# Nanobody mutations against the copper chaperone PCu(A)C

Target, copper chaperone PCu(A)C: MKAPIWLAAAALITACTLAPAWAHDHGHAPLHGGTVAEVADVDYELVATAQAITLHLRDHGQSVATEGASARLTVLVGRDKREVQLTPASDGRLQAQGDFALPAGTKVLAQVSLAGKKPVQVRFALK

Starting nanobody (numbered sequentially, not by an antibody scheme): EVQLVESGGGVVQPGRSLRLSCAASGFTFKYYGMHWVRQAPGKGLEWIGNILTSGSTNYNPSLKSLVTISRDDSTNTLYLQMNSLRAEDTAIYYCARSNSFTPPPGGDLSGLDYWGKGTLVTVSS

Predicted starting complex, target first:
């Protein structure tokens, strides 16, 4: 049981939505220049830069409260896996500081834990 | 299996330039920030600078005008260009790989997981 699951799921999501996002009211358009994934009506946008990696959480256009929240990212770095813990940075953001200017297509698995809720898994390929 | 091999050291006259190389193998080079560190005789380790996966560089302020770090991801090679060498630049020069996405401010060495064996540079008349 080896995990090629990541590629298959990402490919299916991308194939569905080439129409203008506004015209179809999709929650997949990035607001911060990152990559967006939607799970259970929450938009998760991952932005990776040379300064930080940030997960933005929006529910129906509103920032999600992040007090007591965290996310654990598993970043696939070539043949290695590296873990990064994100902590609350501000309203609707979980962040870690560091150099995350990684190549486009780098795969990231996020396990997001909001206070009082079951963890959510979200998959990304960096833009 | 991670290997970092420095080369290009040797004896050089003051005022001359020298380029060191670091050949990397056993990992996917383009995904890692890379660093140069040196140790002069009888001294502690001194961080020289790094180059991030983006190609952006950071340098020890005391060395910034003397050194340039570059990388070639197609050949898995890290470089250190040193100019206007002085006797005080005599040292063993190491390349090292970052083990963390969170690089330490100011060149803290605690985030470096693999090091080469170093190459000796002697600046002497």
């Amino acid at each position: 049981m080896k995990a090629p699951i990541w590629l298959a799921a990402a490919a299916l999501i991308t194939a569905c939505t080439l129409a203008p996002a506004w015209a179809h009211d999709h929650g997949h358009a990035p607001l911060h220049g990152g990559t967006v994934a939607e799970v259970a009506d929450v938009d998760y946008e991952l932005v990776a830069t040379a300064q930080a990696i940030t997960l933005h959480l929006r529910d129906h256009g509103q920032s999600v409260a992040t007090e007591g929240a965290s996310a654990r990212l598993t970043v696939l770095v070539g043949r290695d896996k590296r873990e990064v813990q994100l902590t609350p940075a501000s309203d609707g953001r979980l962040q870690a500081q560091g150099d995350f200017a990684l190549p486009a297509g780098t795969k990231v698995l996020a396990q997001v834990s909001l206070a009082g809720k079951k963890p959510v898994q979200v998959r990304f390929a960096l833009k | 299996e991670v290997q970092l091999v420095e080369s290009g050291g040797g004896v050089v006259q003051p005022g001359r330039s020298l380029r060191l190389s670091c050949a990397a193998s056993g990992f996917t080079f383009k995904y890692y920030g890379m660093h140069w560190v040196r140790q002069a005789p009888g001294k502690g380790l001194e961080w020289i600078g790094n180059i991030l996966t983006s190609g952006s560089t950071n340098y020890n302020p005391s060395l910034k005008s003397l050194v340039t770090i570059s990388r070639d991801d197609s050949t898995n090679t890290l470089y250190l260009q040193m100019n206007s060498l002085r006797a005080e630049d005599t040292a063993i020069y190491y390349c090292a790989r970052s083990n963390s996405f969170t690089p330490p401010p100011g060149g803290d060495l605690s985030g470096l997981d693999y090091w080469g064996k170093g190459t000796l540079v002697t600046v002497s008349s």

All structures and effects on binding were computed from a model's prediction of the interface, not measured.

## Pro105→Ser

Binder Pro105, in CDR3, had no stable contact with the target. From what the model said, Pro105→Ser likely enhanced binding over the starting design, and the mutation was kept.

Ser105 made no lasting contact either. Elsewhere, binder Thr53 settled against target Asp99 and Ala101, while binder Tyr31 left target Gly78 and binder Phe101 left target Val77. Any benefit was probably indirect, perhaps because removing the proline ring let the loop adjust.

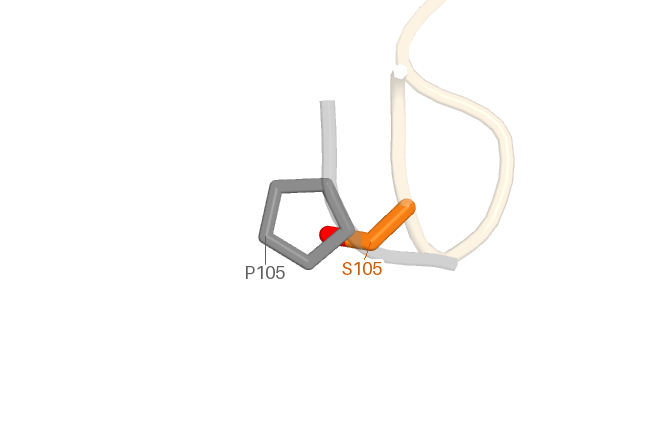
Pro105→Ser with the old binder laid onto the new pose, the old side chain gray and the new one orange; target residues, blue in close-ups, are too distant to appear here. Throughout, dashed lines are the polar contacts of just the one model drawn; some don't hold up in repeat predictions, and the text doesn't count them.

## Arg97→Lys/Thr102→Ile

In CDR3, binder Arg97 grazed target Asp80, and binder Thr102 grazed target Gln97. What this pair did to predicted binding was strengthen it, making the mutant the best design so far.

Ile102 rested against target Val84, a plausible hydrophobic gain. Lys97 had no consistent partner, and the backbone of binder Asn99 lost its hydrogen bond to target Arg82. Since the mutations came together, neither could be credited alone.

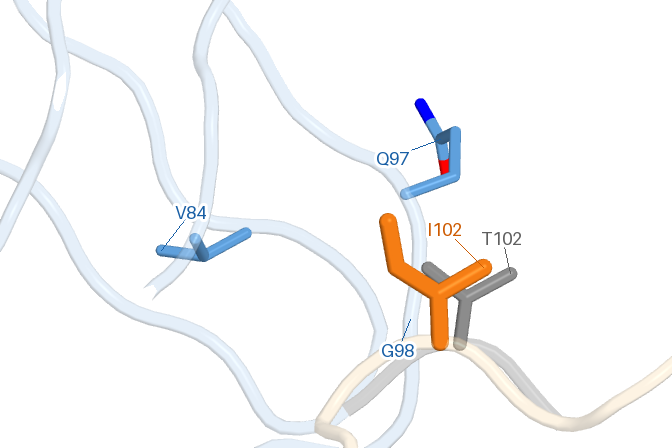
Thr102→Ile with target Val84, Gln97 and Gly98.

## Ser54→Arg/Lys97→Arg

Binder Ser54, in CDR2, only brushed target Asp99, and binder Lys97 had no regular contact. This mutant's predicted binding outperformed the best design so far, and both mutations were carried forward.

Arg54 lay against target Ala50, and the restored Arg97 formed a salt bridge with target Asp80. Binder Tyr32 gained contact with target Val77, and binder Asn99 recovered its backbone bond to target Arg82. Arginine's reach may have helped at both sites, though the two contributions were not separated.

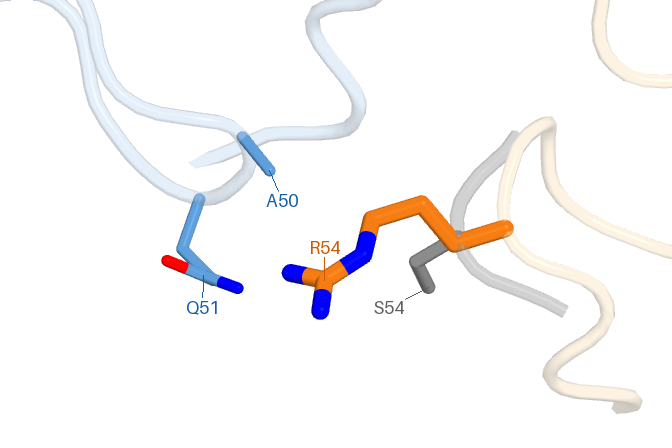
Ser54→Arg with target Ala50 and Gln51.

## Tyr31→Phe/Thr53→His

Binder Tyr31, in CDR1, touched target Val77, Ala101 and Pro103, and its backbone bonded to target Arg82. Binder Thr53, in CDR2, sat against target Asp99 and Ala101, hydrogen-bonding to the aspartate through both backbone and side chain. According to the model, the pair likely diminished binding greatly, and it was dropped.

The mutant could not be placed reliably on the target, so its contacts were unknown. Histidine may have been too bulky for the threonine's site, although loss of the tyrosine hydroxyl could also have mattered.

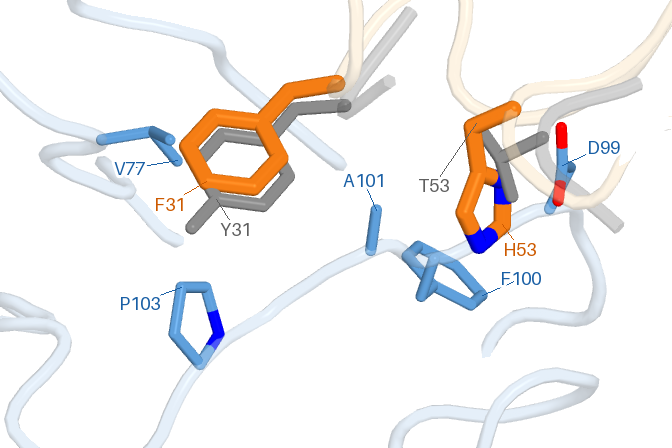
Tyr31→Phe/Thr53→His with target Val77, Asp99, Phe100, Ala101 and Pro103.

## Tyr32→Trp/Arg54→Trp

Binder Tyr32, in CDR1, leaned on target Val77 and Arg82 and hydrogen-bonded to target Asp80, while binder Arg54 met target Ala50. The effect of the two tryptophans was to weaken predicted binding sharply, and neither was kept.

No trustworthy arrangement of the complex emerged. Tryptophan lacks both tyrosine's hydroxyl and arginine's charge and flexibility, so either replacement could have been responsible.

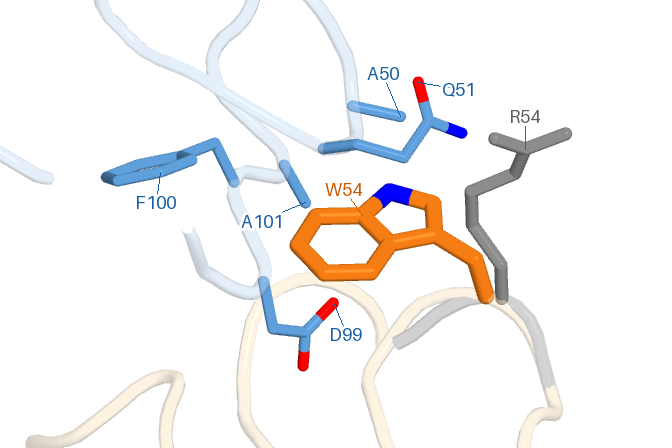
Arg54→Trp, with the mutant laid onto the earlier design's pose, near target Ala50, Gln51, Asp99, Phe100 and Ala101.

## Tyr31→Leu/Asn99→Gly

Binder Tyr31 covered target Val77, Ala101 and Pro103, and both it and binder Asn99, in CDR3, made backbone hydrogen bonds to target Arg82. The mutant's computed binding roughly paralleled the best design so far, which stayed unchanged.

Leu31 preserved all the tyrosine's contacts, suggesting that this nonpolar patch did not require an aromatic ring. Gly99 only skimmed target Arg82. Target Asp80 lost its salt bridge with binder Arg97 but gained a hydrogen bond from binder Thr28 and contact with binder Tyr32, which left target Val77. These changes may have offset one another.

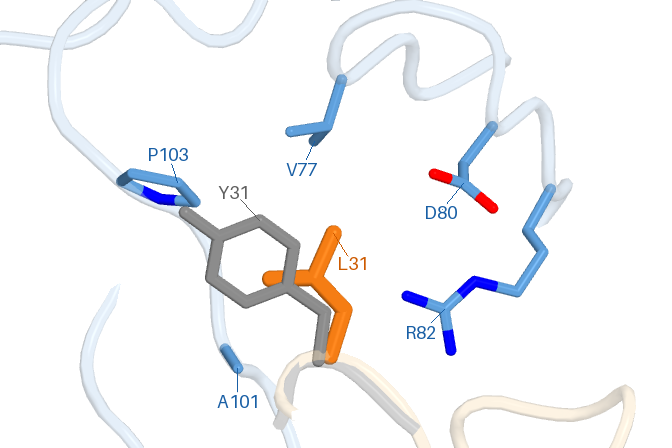
Tyr31→Leu with target Val77, Asp80, Arg82, Ala101 and Pro103.

## Pro103→Arg

Binder Pro103, in CDR3, rested on target Gly98. By the model's account, Pro103→Arg likely reduced binding by a wide margin, so the proline stayed.

Arg103 still reached target Gly98, but binder Tyr32 came off target Val77, binder Arg97 lost its salt bridge, and binder Asn99 lost its backbone bond. Proline's rigidity may have held CDR3 in a shape that suited the wider interface.

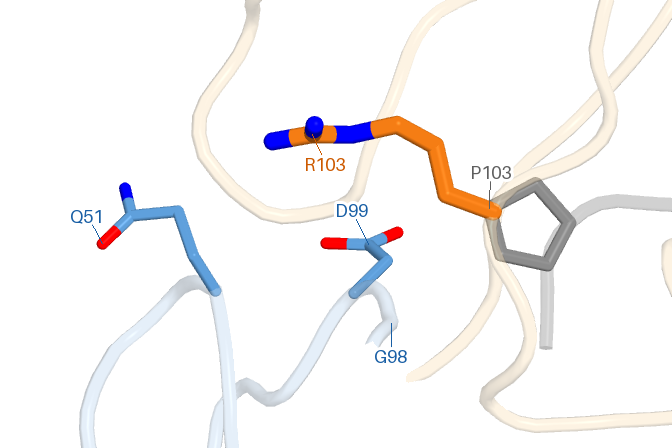
Pro103→Arg with target Gln51, Gly98 and Asp99.

## Thr53→Phe

Binder Thr53 was tucked against target Asp99 and Ala101 and hydrogen-bonded to the former. What Thr53→Phe did to modelled binding was weaken it severely, and it was discarded.

The model found no dependable binding position. This single mutation showed that position 53 was sensitive by itself, probably because a large ring neither fitted the space nor replaced the hydroxyl's bond.

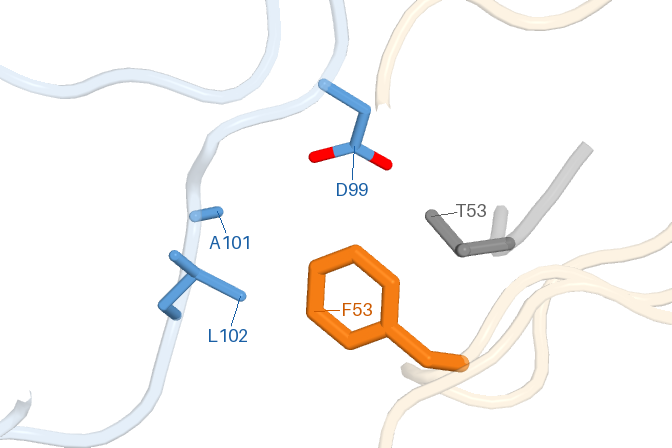
Thr53→Phe with target Asp99, Ala101 and Leu102.

## Leu52→Tyr

Binder Leu52, in CDR2, lay against target Asp99. In predicted binding, the Leu52→Tyr mutant underperformed the best design so far and was not kept.

Tyr52 retained that contact, but binder Arg54 parted from target Ala50, and binder Asn99 lost its backbone bond to target Arg82. The larger ring may have nudged the loops out of place.

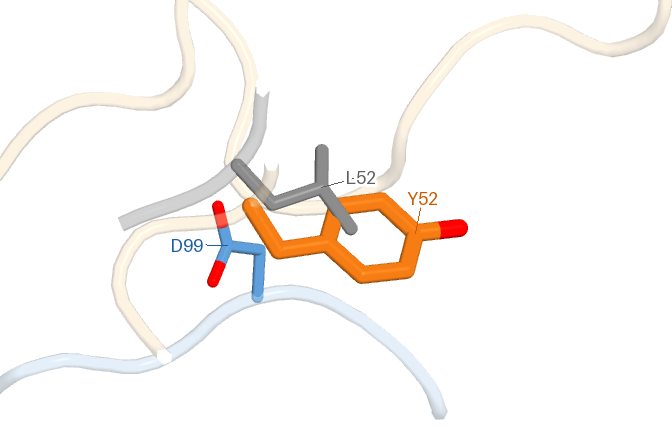
Leu52→Tyr with target Asp99.

## Ile102→Gln/Pro103→Tyr

In the best design so far, binder Ile102 made only glancing contact with target Val84, Gln97 and Gly98, and binder Pro103 sat on that glycine. From what the model said, this pair likely diminished binding greatly, and it was set aside.

Gln102 brushed target Gln97 and Gly98, while Tyr103 lay on the glycine and hydrogen-bonded to its backbone. However, binder Tyr32 lost target Val77, and binder Asn99 lost its bond to target Arg82. The new hydrogen bond apparently could not make up for losing the proline, the isoleucine or both.

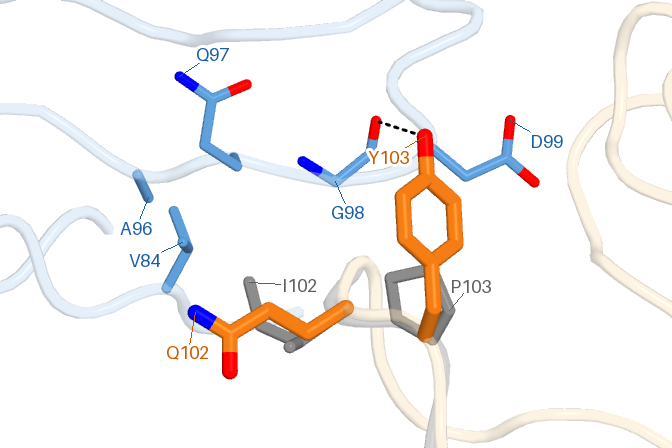
Ile102→Gln/Pro103→Tyr with target Val84, Ala96, Gln97, Gly98 and Asp99.

## Arg54→Ile

Binder Arg54 contacted target Ala50. The effect of Arg54→Ile was to weaken predicted binding sharply, so arginine was retained.

Ile54 met target Ala101 instead, and the other contacts held, which left the size of the drop unexplained. One possibility was that arginine's positive charge had complemented nearby target Asp99 without forming a salt bridge.

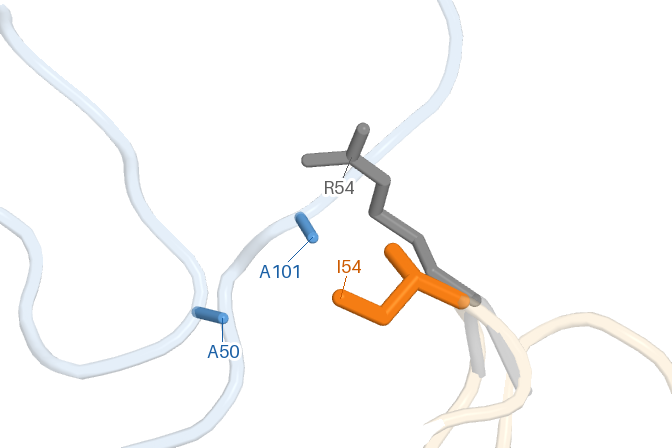
Arg54→Ile, with the old binder laid onto the new pose, near target Ala50 and Ala101.

## Arg54→Ser/Phe101→Tyr

Binder Arg54 touched target Ala50. Binder Phe101, in CDR3, nestled among target Val75, Arg82, Val84, Phe100 and Leu102 and shared a backbone-to-backbone hydrogen bond with target Asp99. The mutant's expected binding fell short of the best design so far, and neither mutation was adopted.

Ser54 only grazed target Asp99. Tyr101 kept most of the ring's contacts and added a hydrogen bond to target Arg82, but lost target Val84. Binder Pro103 gained contact with target Asp99, while binder Tyr32, Arg97 and Asn99 lost their links to target Val77, Asp80 and Arg82, respectively. A hydroxyl may have suited the largely nonpolar pocket poorly, but removing Arg54 could equally have explained the result.

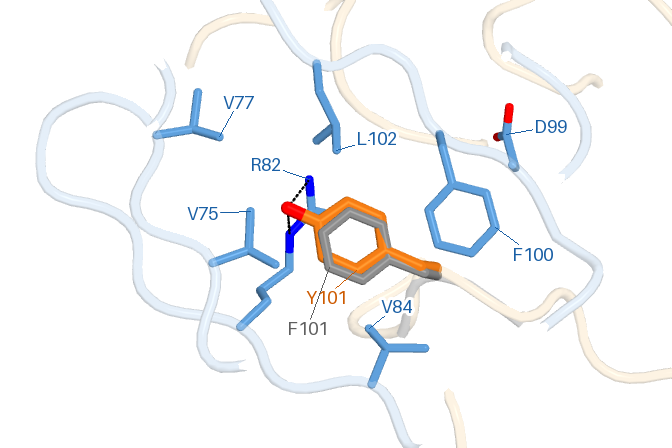
Phe101→Tyr with target Val75, Val77, Arg82, Val84, Asp99, Phe100 and Leu102.

## Leu52→Asn/Asn99→Glu

Binder Leu52 leaned on target Asp99, and the backbone of binder Asn99 bonded to target Arg82. The model indicated that this pair likely cut binding substantially, and it was dropped.

The nanobody shifted on the target. Asn52 only skimmed target Ala50, Asp99 and Ala101, and Glu99 had no lasting partner. Binder Thr28 and Tyr31 reached target Gly78, and Tyr31 also met target Thr106. Meanwhile, target Arg82 lost its links to binder Tyr31 and Tyr32, and binder Thr53 lost its backbone bond to target Asp99. Either mutation could have prompted this apparently poor exchange.

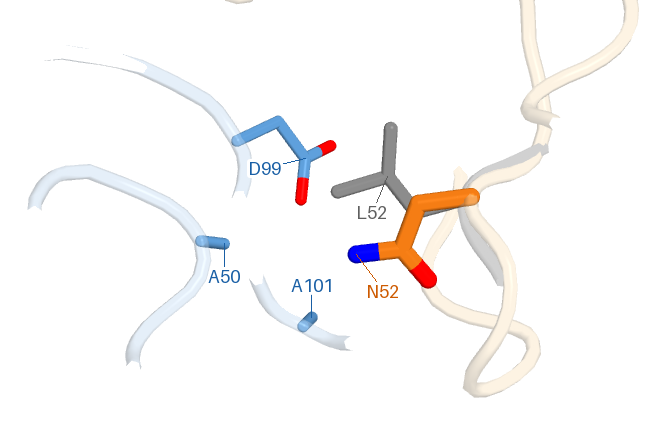
Leu52→Asn, with the old binder laid onto the new pose, near target Ala50, Asp99 and Ala101.

## Pro103→Ser

The ring of binder Pro103 lay against target Gly98. What Pro103→Ser did to computed binding was weaken it, and it was not carried forward.

Ser103 made no persistent contact, and the remaining contacts were unchanged. Together with the arginine and tyrosine mutants, this suggested that proline supplied both a compact contact and a useful backbone constraint.

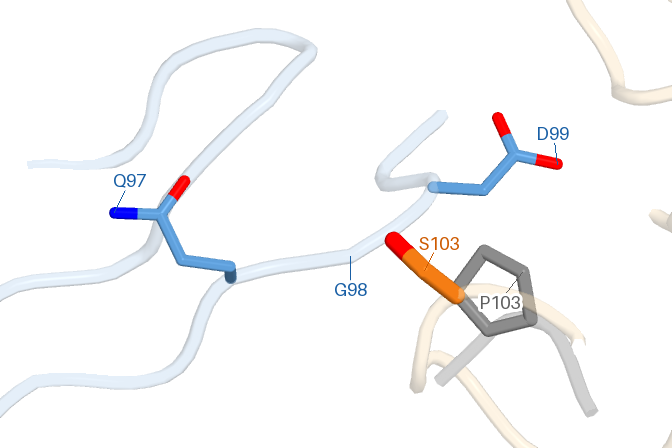
Pro103→Ser with target Gln97, Gly98 and Asp99.

## Leu52→Arg/Thr53→Met

Binder Leu52 and Thr53 both pressed against target Asp99, with Thr53 also hydrogen-bonding to it and touching target Ala101. This mutant's predicted binding fell far below the best design so far, which was retained.

The model could not settle on a convincing complex, despite the positive charge introduced near target Asp99. Methionine's length and missing hydroxyl offered a reason consistent with the other position 53 mutants, but Arg52 may have contributed.

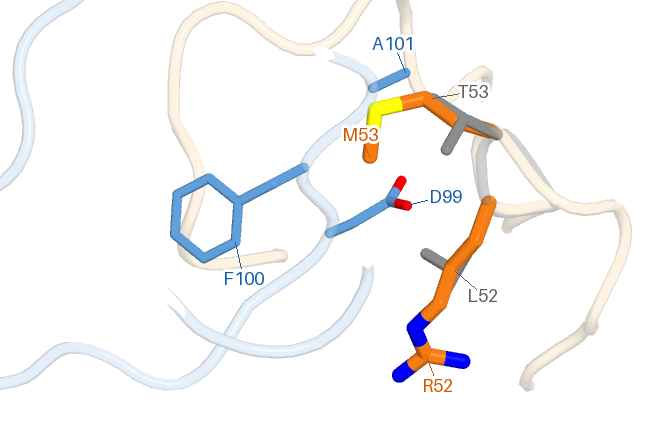
Leu52→Arg/Thr53→Met, with the mutant laid onto the earlier design's pose, near target Asp99, Phe100 and Ala101.

## Leu52→Asp

Binder Leu52 presented an uncharged surface to target Asp99. According to the model, Leu52→Asp likely diminished binding greatly, so leucine stayed.

No reliable placement was obtained. Repulsion between the two aspartates was a plausible cause, along with loss of the leucine's fit, which no replacement appeared to match.

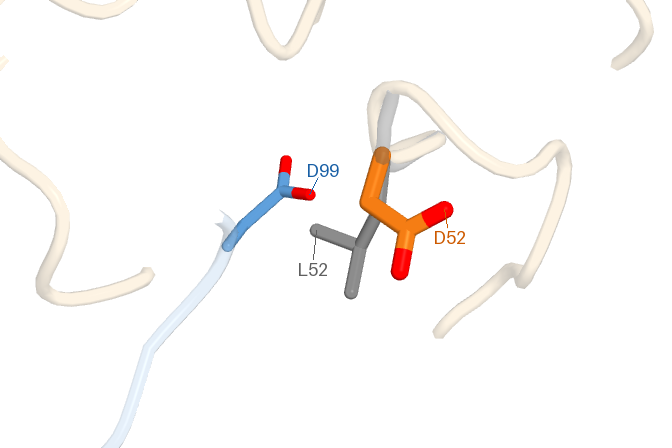
Leu52→Asp, with the mutant laid onto the earlier design's pose, near target Asp99.

## Ser54→Arg/Thr102→Ile/Pro105→Ser

The best design overall carried these three net mutations: EVQLVESGGGVVQPGRSLRLSCAASGFTFKYYGMHWVRQAPGKGLEWIGNILTRGSTNYNPSLKSLVTISRDDSTNTLYLQMNSLRAEDTAIYYCARSNSFIPPSGGDLSGLDYWGKGTLVTVSS

Its predicted binding was far better than that of the starting nanobody, although confidence in the modelled interface was only moderate.

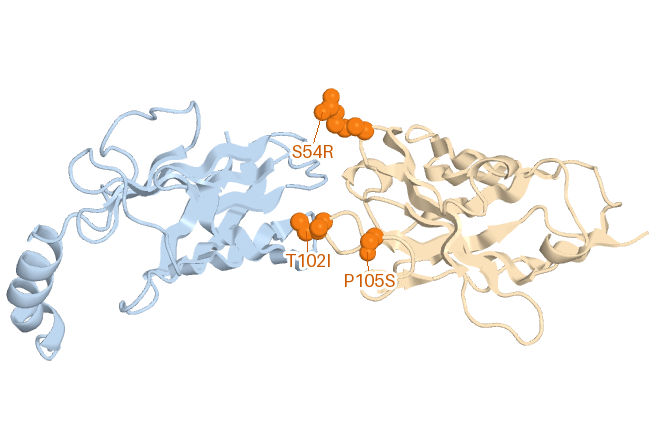
The whole final complex, with the target pale blue, the binder pale orange and the side chains that differ from the start as orange spheres.

The predictions favored a binder that seated Phe101 among target Val75, Arg82, Val84, Phe100 and Leu102 and fitted CDR2 closely around target Asp99. That fit called for a medium-sized nonpolar leucine at binder position 52, a small hydrogen-bonding threonine at 53 and a long, positively charged arginine at 54. Binder Tyr32 and Arg97 engaged target Asp80, while the backbones of binder Tyr31 and Asn99 held target Arg82. Binder position 31 appeared to accept leucine as well as tyrosine. In CDR3, the model preferred proline at 103 and serine over proline at 105, with less direct support for isoleucine at 102.

The predictions argued against bulk at binder position 53, an acid or a large ring at 52, hydrophobic replacements for Arg54 and removal of binder Pro103. Mutants that gained a hydrogen bond while giving up established contacts brought no predicted improvement.